# A nanobody against an acidic face of Legionella 8-oxo-dGTP diphosphatase

The site on this Legionella 8-oxo-dGTP diphosphatase poses a mixed chemical problem. A helix exposes a small hydrophobic patch beside an arginine, with glutamates on the helix itself, the adjacent strand and nearby loops. A binder has to cover the patch while accommodating charged groups that are costly to take out of water.

Target sequence: MKVAVAVITDARQRILITQRSQKTTHAGYWEFPGGKLEAGEEATLALIREIEEEVGLEVLHYTFLGEVNHTYSQHRVSLLIYHVDKFSGEAYPREGQMDLRWVDANSLQQFAFPAANLEIIKLLKKQHIIYR

Starting nanobody (VHH): QVQLVESGGGLVQAGGSLRLSCAASGSITSIIIAGWYRQAPGKERELVAAITRKGSKFYADSVKGRFTISRDNAKNTVYLQMNSLKPEDTAVYYCNFKVLKRGSSSRGSRQYWGKGTPVTVSS

Predicted structure:
């Protein structure tokens, strides 16, 4: 299963995170916005579609950062990670997320993330998207 | 309820041009991505070009610089201008709209596909 994931940064270099709804797996956990690719769908178009669906932003510029592979019990997930540094619109929780926040990179450790998303944070440091 | 109707295909000599049109019947709102795909005999369907709601455009490498996608929001119509056509562009071309689902907490989008319009480029 492939999932497109956006690390969205604003002009203040804050990162957009959303809180999962109570009726999902990892309810109440935070995550970077994204979603599953549809059959035959190109990853970048999936990124654009999912970000508009979930937070209402139109992606204008992205850079591929890497792939994170993770296995949950009986499911393998491949996360395709994109840095989105240019967009239009105002972010809001469009699909029932409990909360949505722009956070400084140094504050990310204050939030509970699923294991696969912690690997994304490591990738961000490695690629110098966030300092330290 | 919604139908996509392609037009503008046909036979053309290499180096020539065609303009494909795709019009949506019925009421469509919130088109996220509109695009053109093609499928040659014995090959898988592939993306040719896509355009987002706010006008960002994407192209397959094989058509960059030769094809231009555009849209007319007032008419719910998407166009593909195909210039400098090559025999390898021969395929059935399909229009696709990805539309936001409305209402409740339902996620994802709904896709609509046209029936396809054949394009043949002779050498």
């Amino acid at each position: 299963m492939k999932v497109a994931v956006a690390v969205i940064t604003d002009a203040r270099q804050r990162i957009l995170i959303t809180q999962r709804s109570q009726k999902t797996t990892h309810a109440g956990y935070w995550e970077f916005p994204g979603g599953k690719l549809e059959a035959g769908e190109e990853a970048t178009l999936a990124l654009i579609r999912e970000i508009e669906e979930e937070v209402g932003l139109e992606v204008l510029h992205y850079t591929f950062l890497g792939e994170v592979n993770h296995t949950y019990s009986q499911h393998r997930v491949s996360l395709l990670i994109y840095h989105v540094d240019k967009f239009s619109g105002e972010a809001y929780p469009r699909e029932g997320q409990m909360d949505l926040r722009w956070v400084d990179a140094n504050s990310l450790q204050q939030f509970a993330f699923p294991a696969a998303n912690l690997e994304i944070i490591k990738l961000l440091k490695k690629q110098h998207i966030i300092y330290r | 309820q919604v139908q996509l109707v392609e037009s503008g295909g046909g036979l053309v000599q290499a180096g020539g041009s065609l303009r494909l049109s795709c019009a949506a019947s019925g009421s469509i709102t919130s088109i996220i991505i509109a695009g053109w795909y093609r499928q040659a005999p014995g090959k898988e369907r592939e993306l040719v070009a896509a355009i987002t709601r706010k006008g960002s455009k994407f192209y397959a490498d094989s058509v960059k610089g030769r094809f231009t996608i555009s849209r007319d929001n007032a008419k719910n119509t998407v166009y593909l201008q195909m210039n400098s056509l090559k025999p390898e562009d021969t395929a059935v071309y399909y229009c696709n709209f990805k539309v936001l689902k409305r209402g409740s907490s339902s996620r994802g989008s709904r896709q609509y596909w046209g029936k396809g319009t054949p394009v043949t480029v002779s050498s």

Numbering is sequential along each chain and follows no antibody scheme. All structures and changes in binding come from a computational model that assesses predicted interfaces, and none is measured. Each round makes substitutions in the nanobody and is compared with the parent sequence, meaning the best design up to that point.

## CDR2 and CDR1 along the helix and strand

Round 1 tests p.Phe58Ser. In CDR2, the binder's Phe58 rests on the target's Leu45, Ile48 and Tyr62. The substitution is computed to be unfavorable. No reliable binding pose emerges, plausibly because a small hydroxyl side chain cannot cover the hydrophobic surface that the ring occupies.

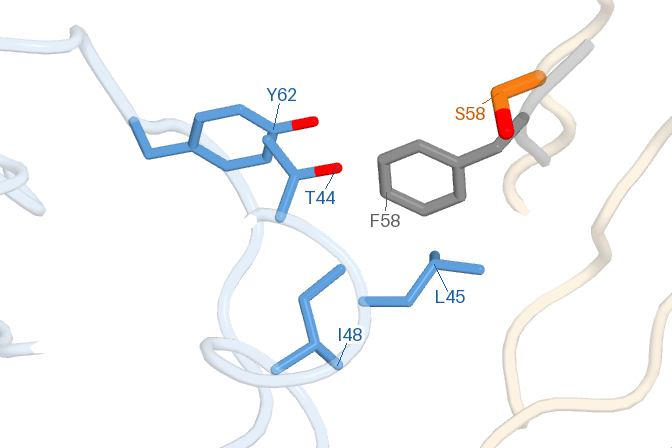
The site of p.Phe58Ser, with the old side chain in gray, the new one in orange and target Thr44, Leu45, Ile48 and Tyr62 in blue. Here and below, any dashes link polar atoms that lie close in one sampled model; some don't hold up in repeat predictions, and the text doesn't count them.

Round 2 makes p.Thr52Asp, also in CDR2, where the threonine lies against target Ile48 and hydrogen-bonds to target Glu58. This is computed to be unfavorable, and the variant's placement is uncertain. Aspartate would put a negative charge between a hydrocarbon side chain and another carboxylate, which probably suits neither.

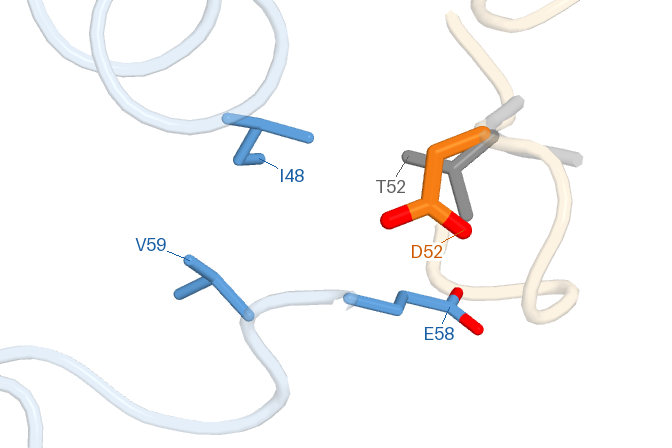
The p.Thr52Asp variant laid onto the parent's pose, near target Ile48, Glu58 and Val59.

In CDR1, the binder's Ile32 sits against the helix residues Arg49 and Glu52 of the target. Round 3 replaces it through p.Ile32Phe, which is computed to be unfavorable. The model cannot settle on a complex. Isoleucine can nestle against the methylene groups of charged side chains, and a rigid ring may be too bulky for that space.

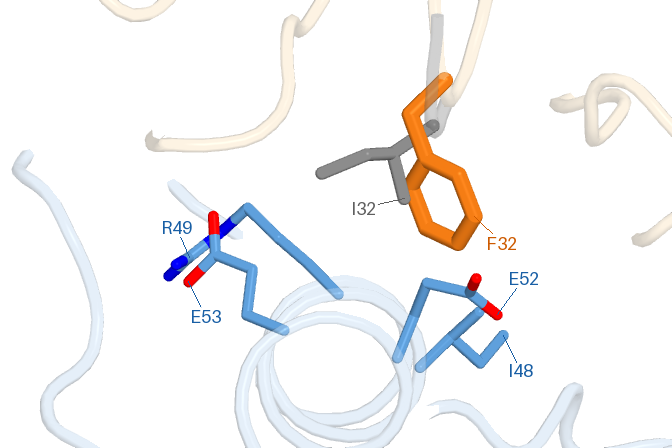
The site of p.Ile32Phe, with target Ile48, Arg49, Glu52 and Glu53.

Round 4, p.Phe58Leu, returns to the ring that covers target Leu45, Ile48 and Tyr62. The computed effect is neutral, and the parent sequence stays. Leucine retains only the contact with Leu45. Compared with serine, this suggests that hydrophobic bulk matters more here than aromaticity.

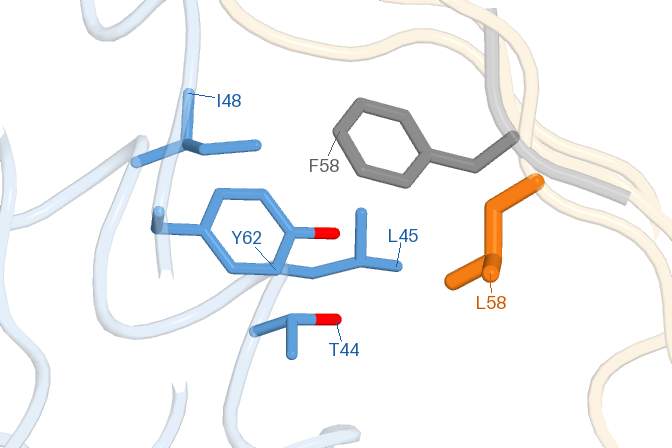
The site of p.Phe58Leu, with target Thr44, Leu45, Ile48 and Tyr62.

Round 5 introduces p.Lys54Ala in CDR2. The lysine leans on target Glu58 and forms a hydrogen bond with it through the backbone. The substitution is computed to be strongly favorable, and Ala54 enters the parent sequence. Alanine keeps both interactions, so the contacts do not explain the gain. The lysine shows no salt bridge, and one possibility is that its long, charged side chain costs mobility and hydration for little return.

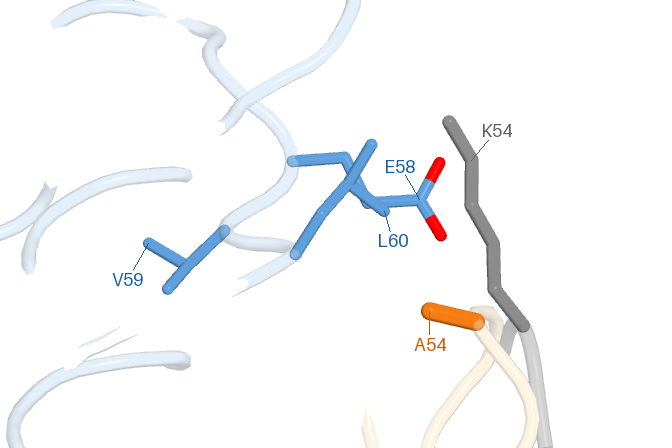
The site of p.Lys54Ala, with the old binder laid onto the new pose near target Glu58, Val59 and Leu60.

## The charged rim and the helix face

Round 6 moves to CDR3 with p.Gln111Arg, replacing a glutamine that hydrogen-bonds to Glu38 in a target loop. The change is computed to be strongly unfavorable. With no dependable pose, the cause is unclear. Arginine might seem a natural partner for glutamate, but the target's Arg49 is also nearby, and this sequence may accommodate another positive charge there poorly.

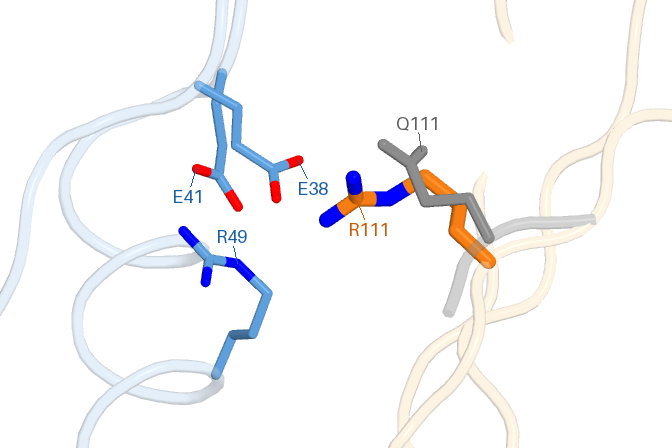
The p.Gln111Arg variant laid onto the parent's pose, near target Glu38, Glu41 and Arg49.

Round 7 combines p.Ile33Leu + p.Arg53Gly. Ile33 in CDR1 contacts target Leu45, while Arg53 in CDR2 forms a salt bridge with target Glu52 and lies along target Glu58. Together they are computed to be strongly unfavorable, and no convincing complex is predicted. Glycine cannot form the salt bridge, and leucine's different branching may fit the helix less well, but the two effects cannot be separated.

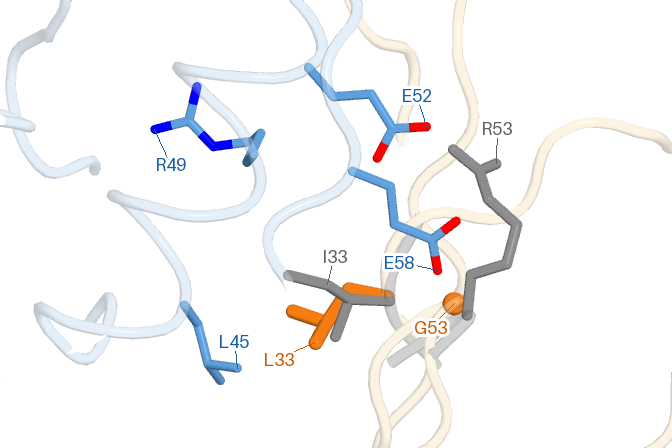
The p.Ile33Leu + p.Arg53Gly variant laid onto the parent's pose, near target Leu45, Arg49, Glu52 and Glu58.

In round 8, p.Ser106Gly removes a CDR3 side chain that only grazes target Arg94. It is computed to be neutral and is not kept. Glycine makes no lasting contact, and the binder's Leu100 also loses touch with Arg94. Both contacts seem dispensable in this setting.

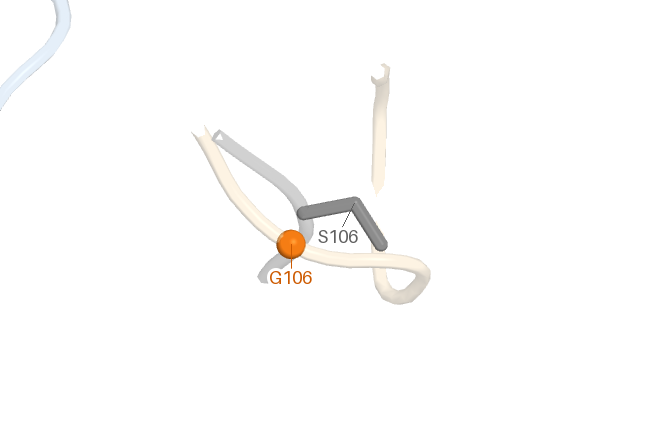
The site of p.Ser106Gly, with no target residue close enough to be drawn.

Round 9 pairs p.Arg53Gly + p.Phe58Asn. The binder's arginine pairs with target Glu52 and touches target Glu58, and its phenylalanine covers target Leu45, Ile48 and Tyr62. The result is computed to be unfavorable. Gly53 only brushes target Glu58, while Asn58 hydrogen-bonds to target Thr44. That polar contact apparently cannot repay the combined loss of a salt bridge and hydrophobic cover.

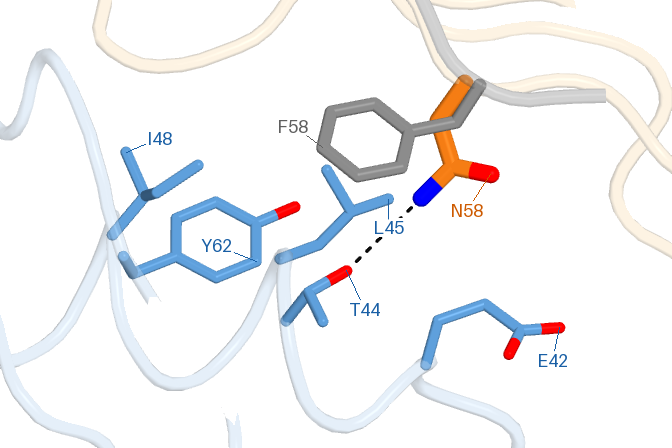
The site of p.Phe58Asn, with target Glu42, Thr44, Leu45, Ile48 and Tyr62.

Round 10 tests p.Gly108Ser, at a CDR3 glycine with a backbone hydrogen bond to target Glu95. Adding this side chain is computed to be unfavorable. The bond disappears, and serine makes only a glancing contact with target Glu53. Farther away, binder Ile32 loses its packing against target Glu52, as does binder Arg53 against target Glu58. Glycine may allow a backbone shape that serine disfavors, so that the whole binder sits differently without it.

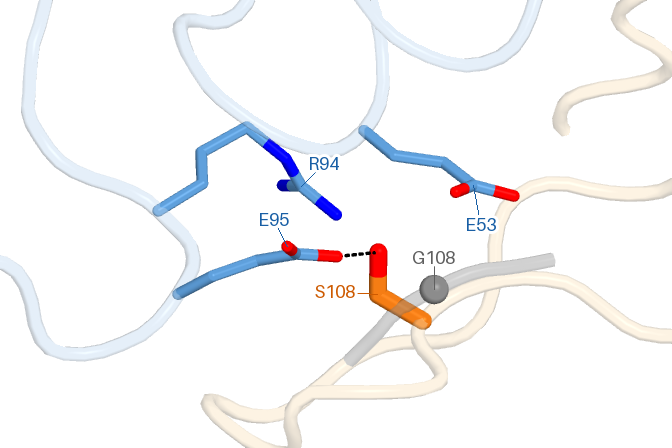
The site of p.Gly108Ser, with target Glu53, Arg94 and Glu95.

## CDR2 beside the strand

Round 11 makes p.Ser56Leu, at a CDR2 serine that has no persistent contact with the target. The substitution is computed to be strongly favorable, and the parent sequence now carries Ala54 and Leu56. The leucine reaches Val59, Leu60 and Tyr62 on the target's strand. It probably helps by burying nonpolar surface that serine is too short and polar to use, extending the patch already covered by binder Phe58.

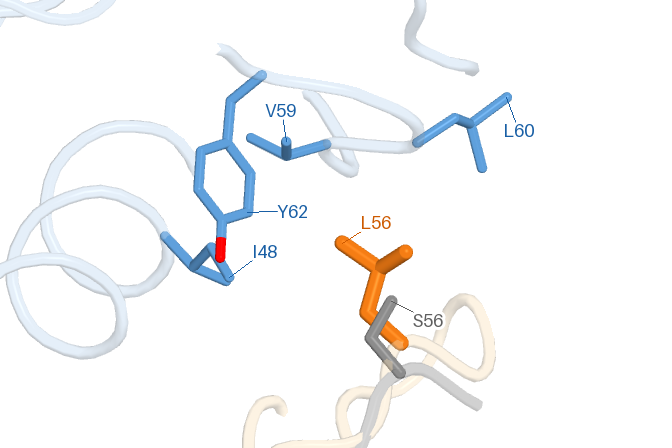
The site of p.Ser56Leu, with target Ile48, Val59, Leu60 and Tyr62.

## CDR3 and CDR1 at the helix and flanking loops

Round 12 applies p.Ser106Leu + p.Gly108Ser. Ser106 lightly touches target Arg94, and Gly108 makes its backbone hydrogen bond to target Glu95. This pair is computed to be unfavorable. Leu106 merely skims Glu95, and Ser108 has only marginal contacts with target Glu53, Arg94 and Glu95. The hydrogen bond is lost again, as in round 10, which casts suspicion on the glycine replacement.

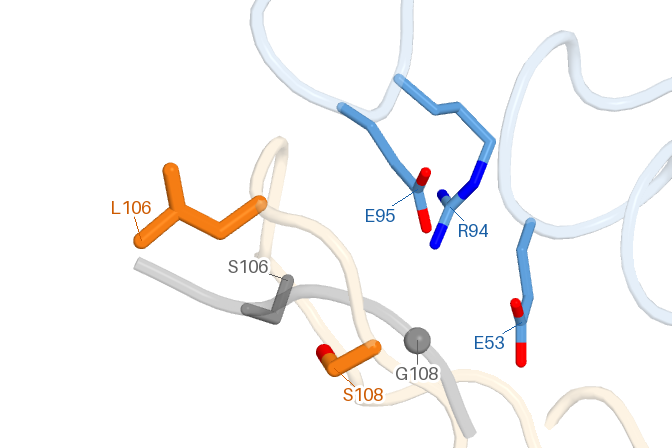
The sites of p.Ser106Leu + p.Gly108Ser, with target Glu53, Arg94 and Glu95.

Round 13 takes p.Ser106Leu alone, replacing the serine at the edge of target Arg94. Its computed effect is neutral, so the parent sequence stands. Leucine finds no stable partner on the target, which supports Ser108 as the source of the loss in round 12. A hydrophobic side chain seems to offer little without a surface to cover.

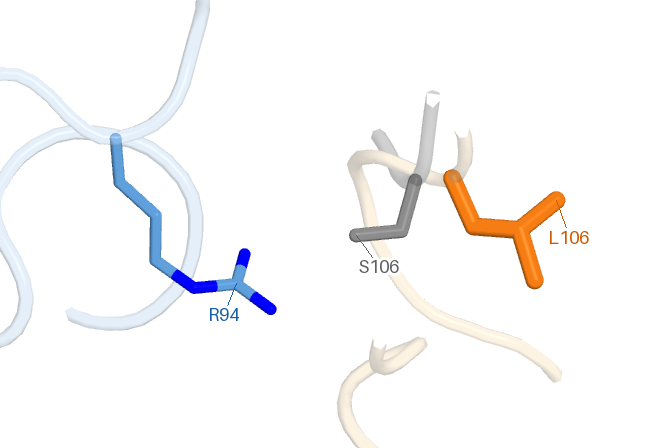
The site of p.Ser106Leu, with target Arg94.

Round 14 tries p.Ser109Thr. This CDR3 serine sits against target Glu53 and hydrogen-bonds to it through both backbone and side chain. The exchange is computed to be neutral and is not carried forward. Threonine preserves these interactions and adds contact with target Arg49. The shared hydroxyl likely explains the tolerance, while the extra methyl brings no evident benefit.

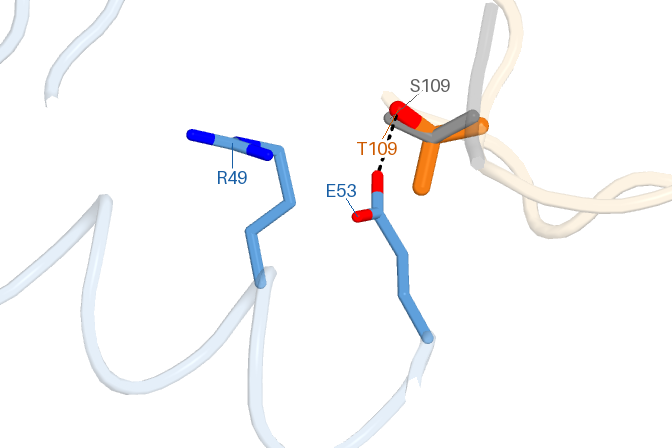
The site of p.Ser109Thr, with target Arg49 and Glu53.

Round 15 joins p.Ile33Thr + p.Leu100Gln. In the parent sequence, Ile33 contacts target Leu45 and Ile48, and Leu100 in CDR3 lies against target Glu52, Glu53 and Arg94. The combination is computed to be strongly unfavorable. Thr33 scarcely reaches Leu45, and Gln100 trades the packing for a hydrogen bond to the backbone of Glu52. Binder Gly108 also loses its bond to Glu95, and binder Ser109 its packing on Glu53. Weakening nonpolar contact in both loops probably loosens the fit, though neither substitution can be blamed alone.

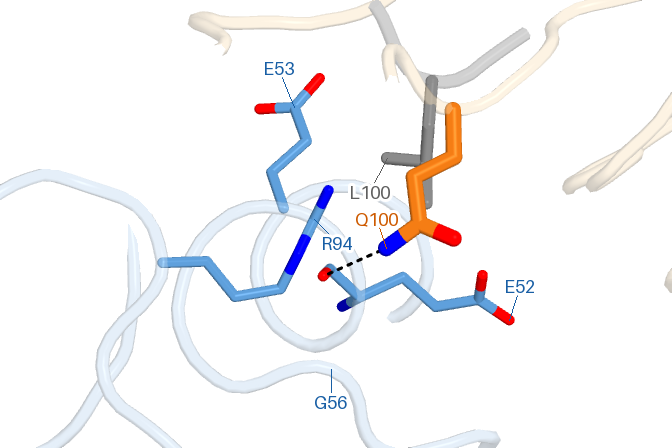
The site of p.Leu100Gln, with target Glu52, Glu53, Gly56 and Arg94.

Round 16 makes p.Lys98Val + p.Gln111Arg in CDR3. Lys98 lies against target Arg49, and Gln111 by now has only slight contact with target Glu38. The pair is computed to be favorable, and both substitutions join the parent sequence. Val98 keeps the packing against Arg49 without a positive charge. Arg111 forms salt bridges with target Glu38 and Glu41, although it too lies near the like charge of Arg49.

The same arginine is strongly unfavorable in the predictions of round 6, where Lys98 is present. Removing the lysine may relieve a cluster of positive charges enough for Arg111 to reach the glutamates. This remains an inference, because Val98 is never tested alone and Leu56 has also arrived in between.

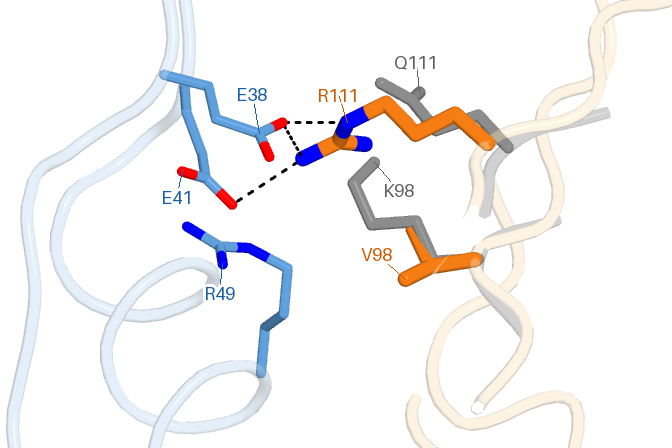
The sites of p.Lys98Val + p.Gln111Arg, with target Glu38, Glu41 and Arg49.

Round 17 repeats p.Ser106Leu in the new parent sequence, where the serine has no regular contact with the target. The change is computed to be neutral and is not retained. Leucine also stays clear of the target, suggesting that this position lies outside the working interface.

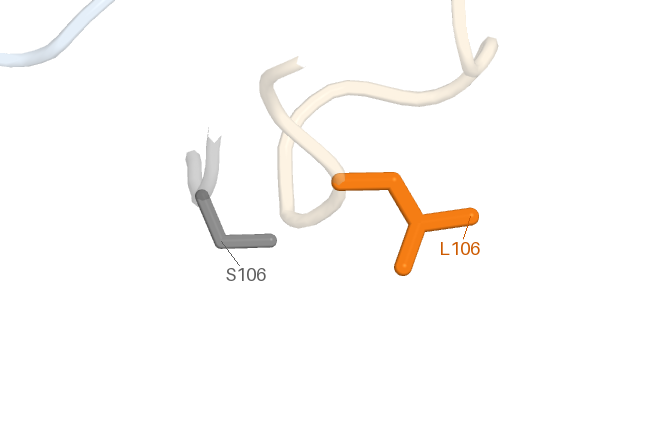
The site of p.Ser106Leu, with the old binder laid onto the new pose and no target residue close enough to be drawn.

## The whole interface

The best design comes from round 16 and carries p.Lys54Ala + p.Ser56Leu + p.Lys98Val + p.Gln111Arg. It is computed to be much more favorable than the starting nanobody, and its interface is predicted with confidence.

Final sequence: QVQLVESGGGLVQAGGSLRLSCAASGSITSIIIAGWYRQAPGKERELVAAITRAGLKFYADSVKGRFTISRDNAKNTVYLQMNSLKPEDTAVYYCNFVVLKRGSSSRGSRRYWGKGTPVTVSS

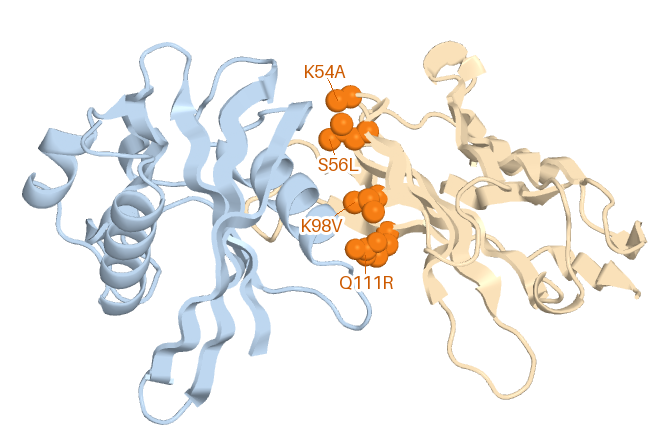
The whole final complex, with the target in pale blue, the binder in pale orange and the side chains that differ from the start as orange spheres.

The predictions favor continuous hydrophobic cover from the target's Leu45 and Ile48 to its Val59, Leu60 and Tyr62. Binder Ile33, Leu56 and Phe58 provide much of it, with leucine tolerated at 58. Binder Thr52, Ala50 and the framework residue Leu47 add to the packing, the last two without being varied. Aliphatic side chains at binder positions 32, 98 and 100 lie against the target's charged residues around Arg49, Glu52 and Glu53.

At the rim, the modelled interface favors positive charges that have specific partners: binder Arg53 with target Glu52 and Glu58, and binder Arg111, accompanied by Val98, with target Glu38 and Glu41. Alanine is preferred to lysine at binder position 54. CDR3 does best with glycine at 108 for the backbone bond to target Glu95 and accepts serine or threonine at 109 for target Glu53, while 106 is indifferent to the residues tried.

The predictions argue against polar replacements over the hydrophobic patch, aspartate at binder position 52, phenylalanine at 32 and serine at 108. They also suggest that, acidic as this site is, positive charges should not be crowded around the target's Arg49.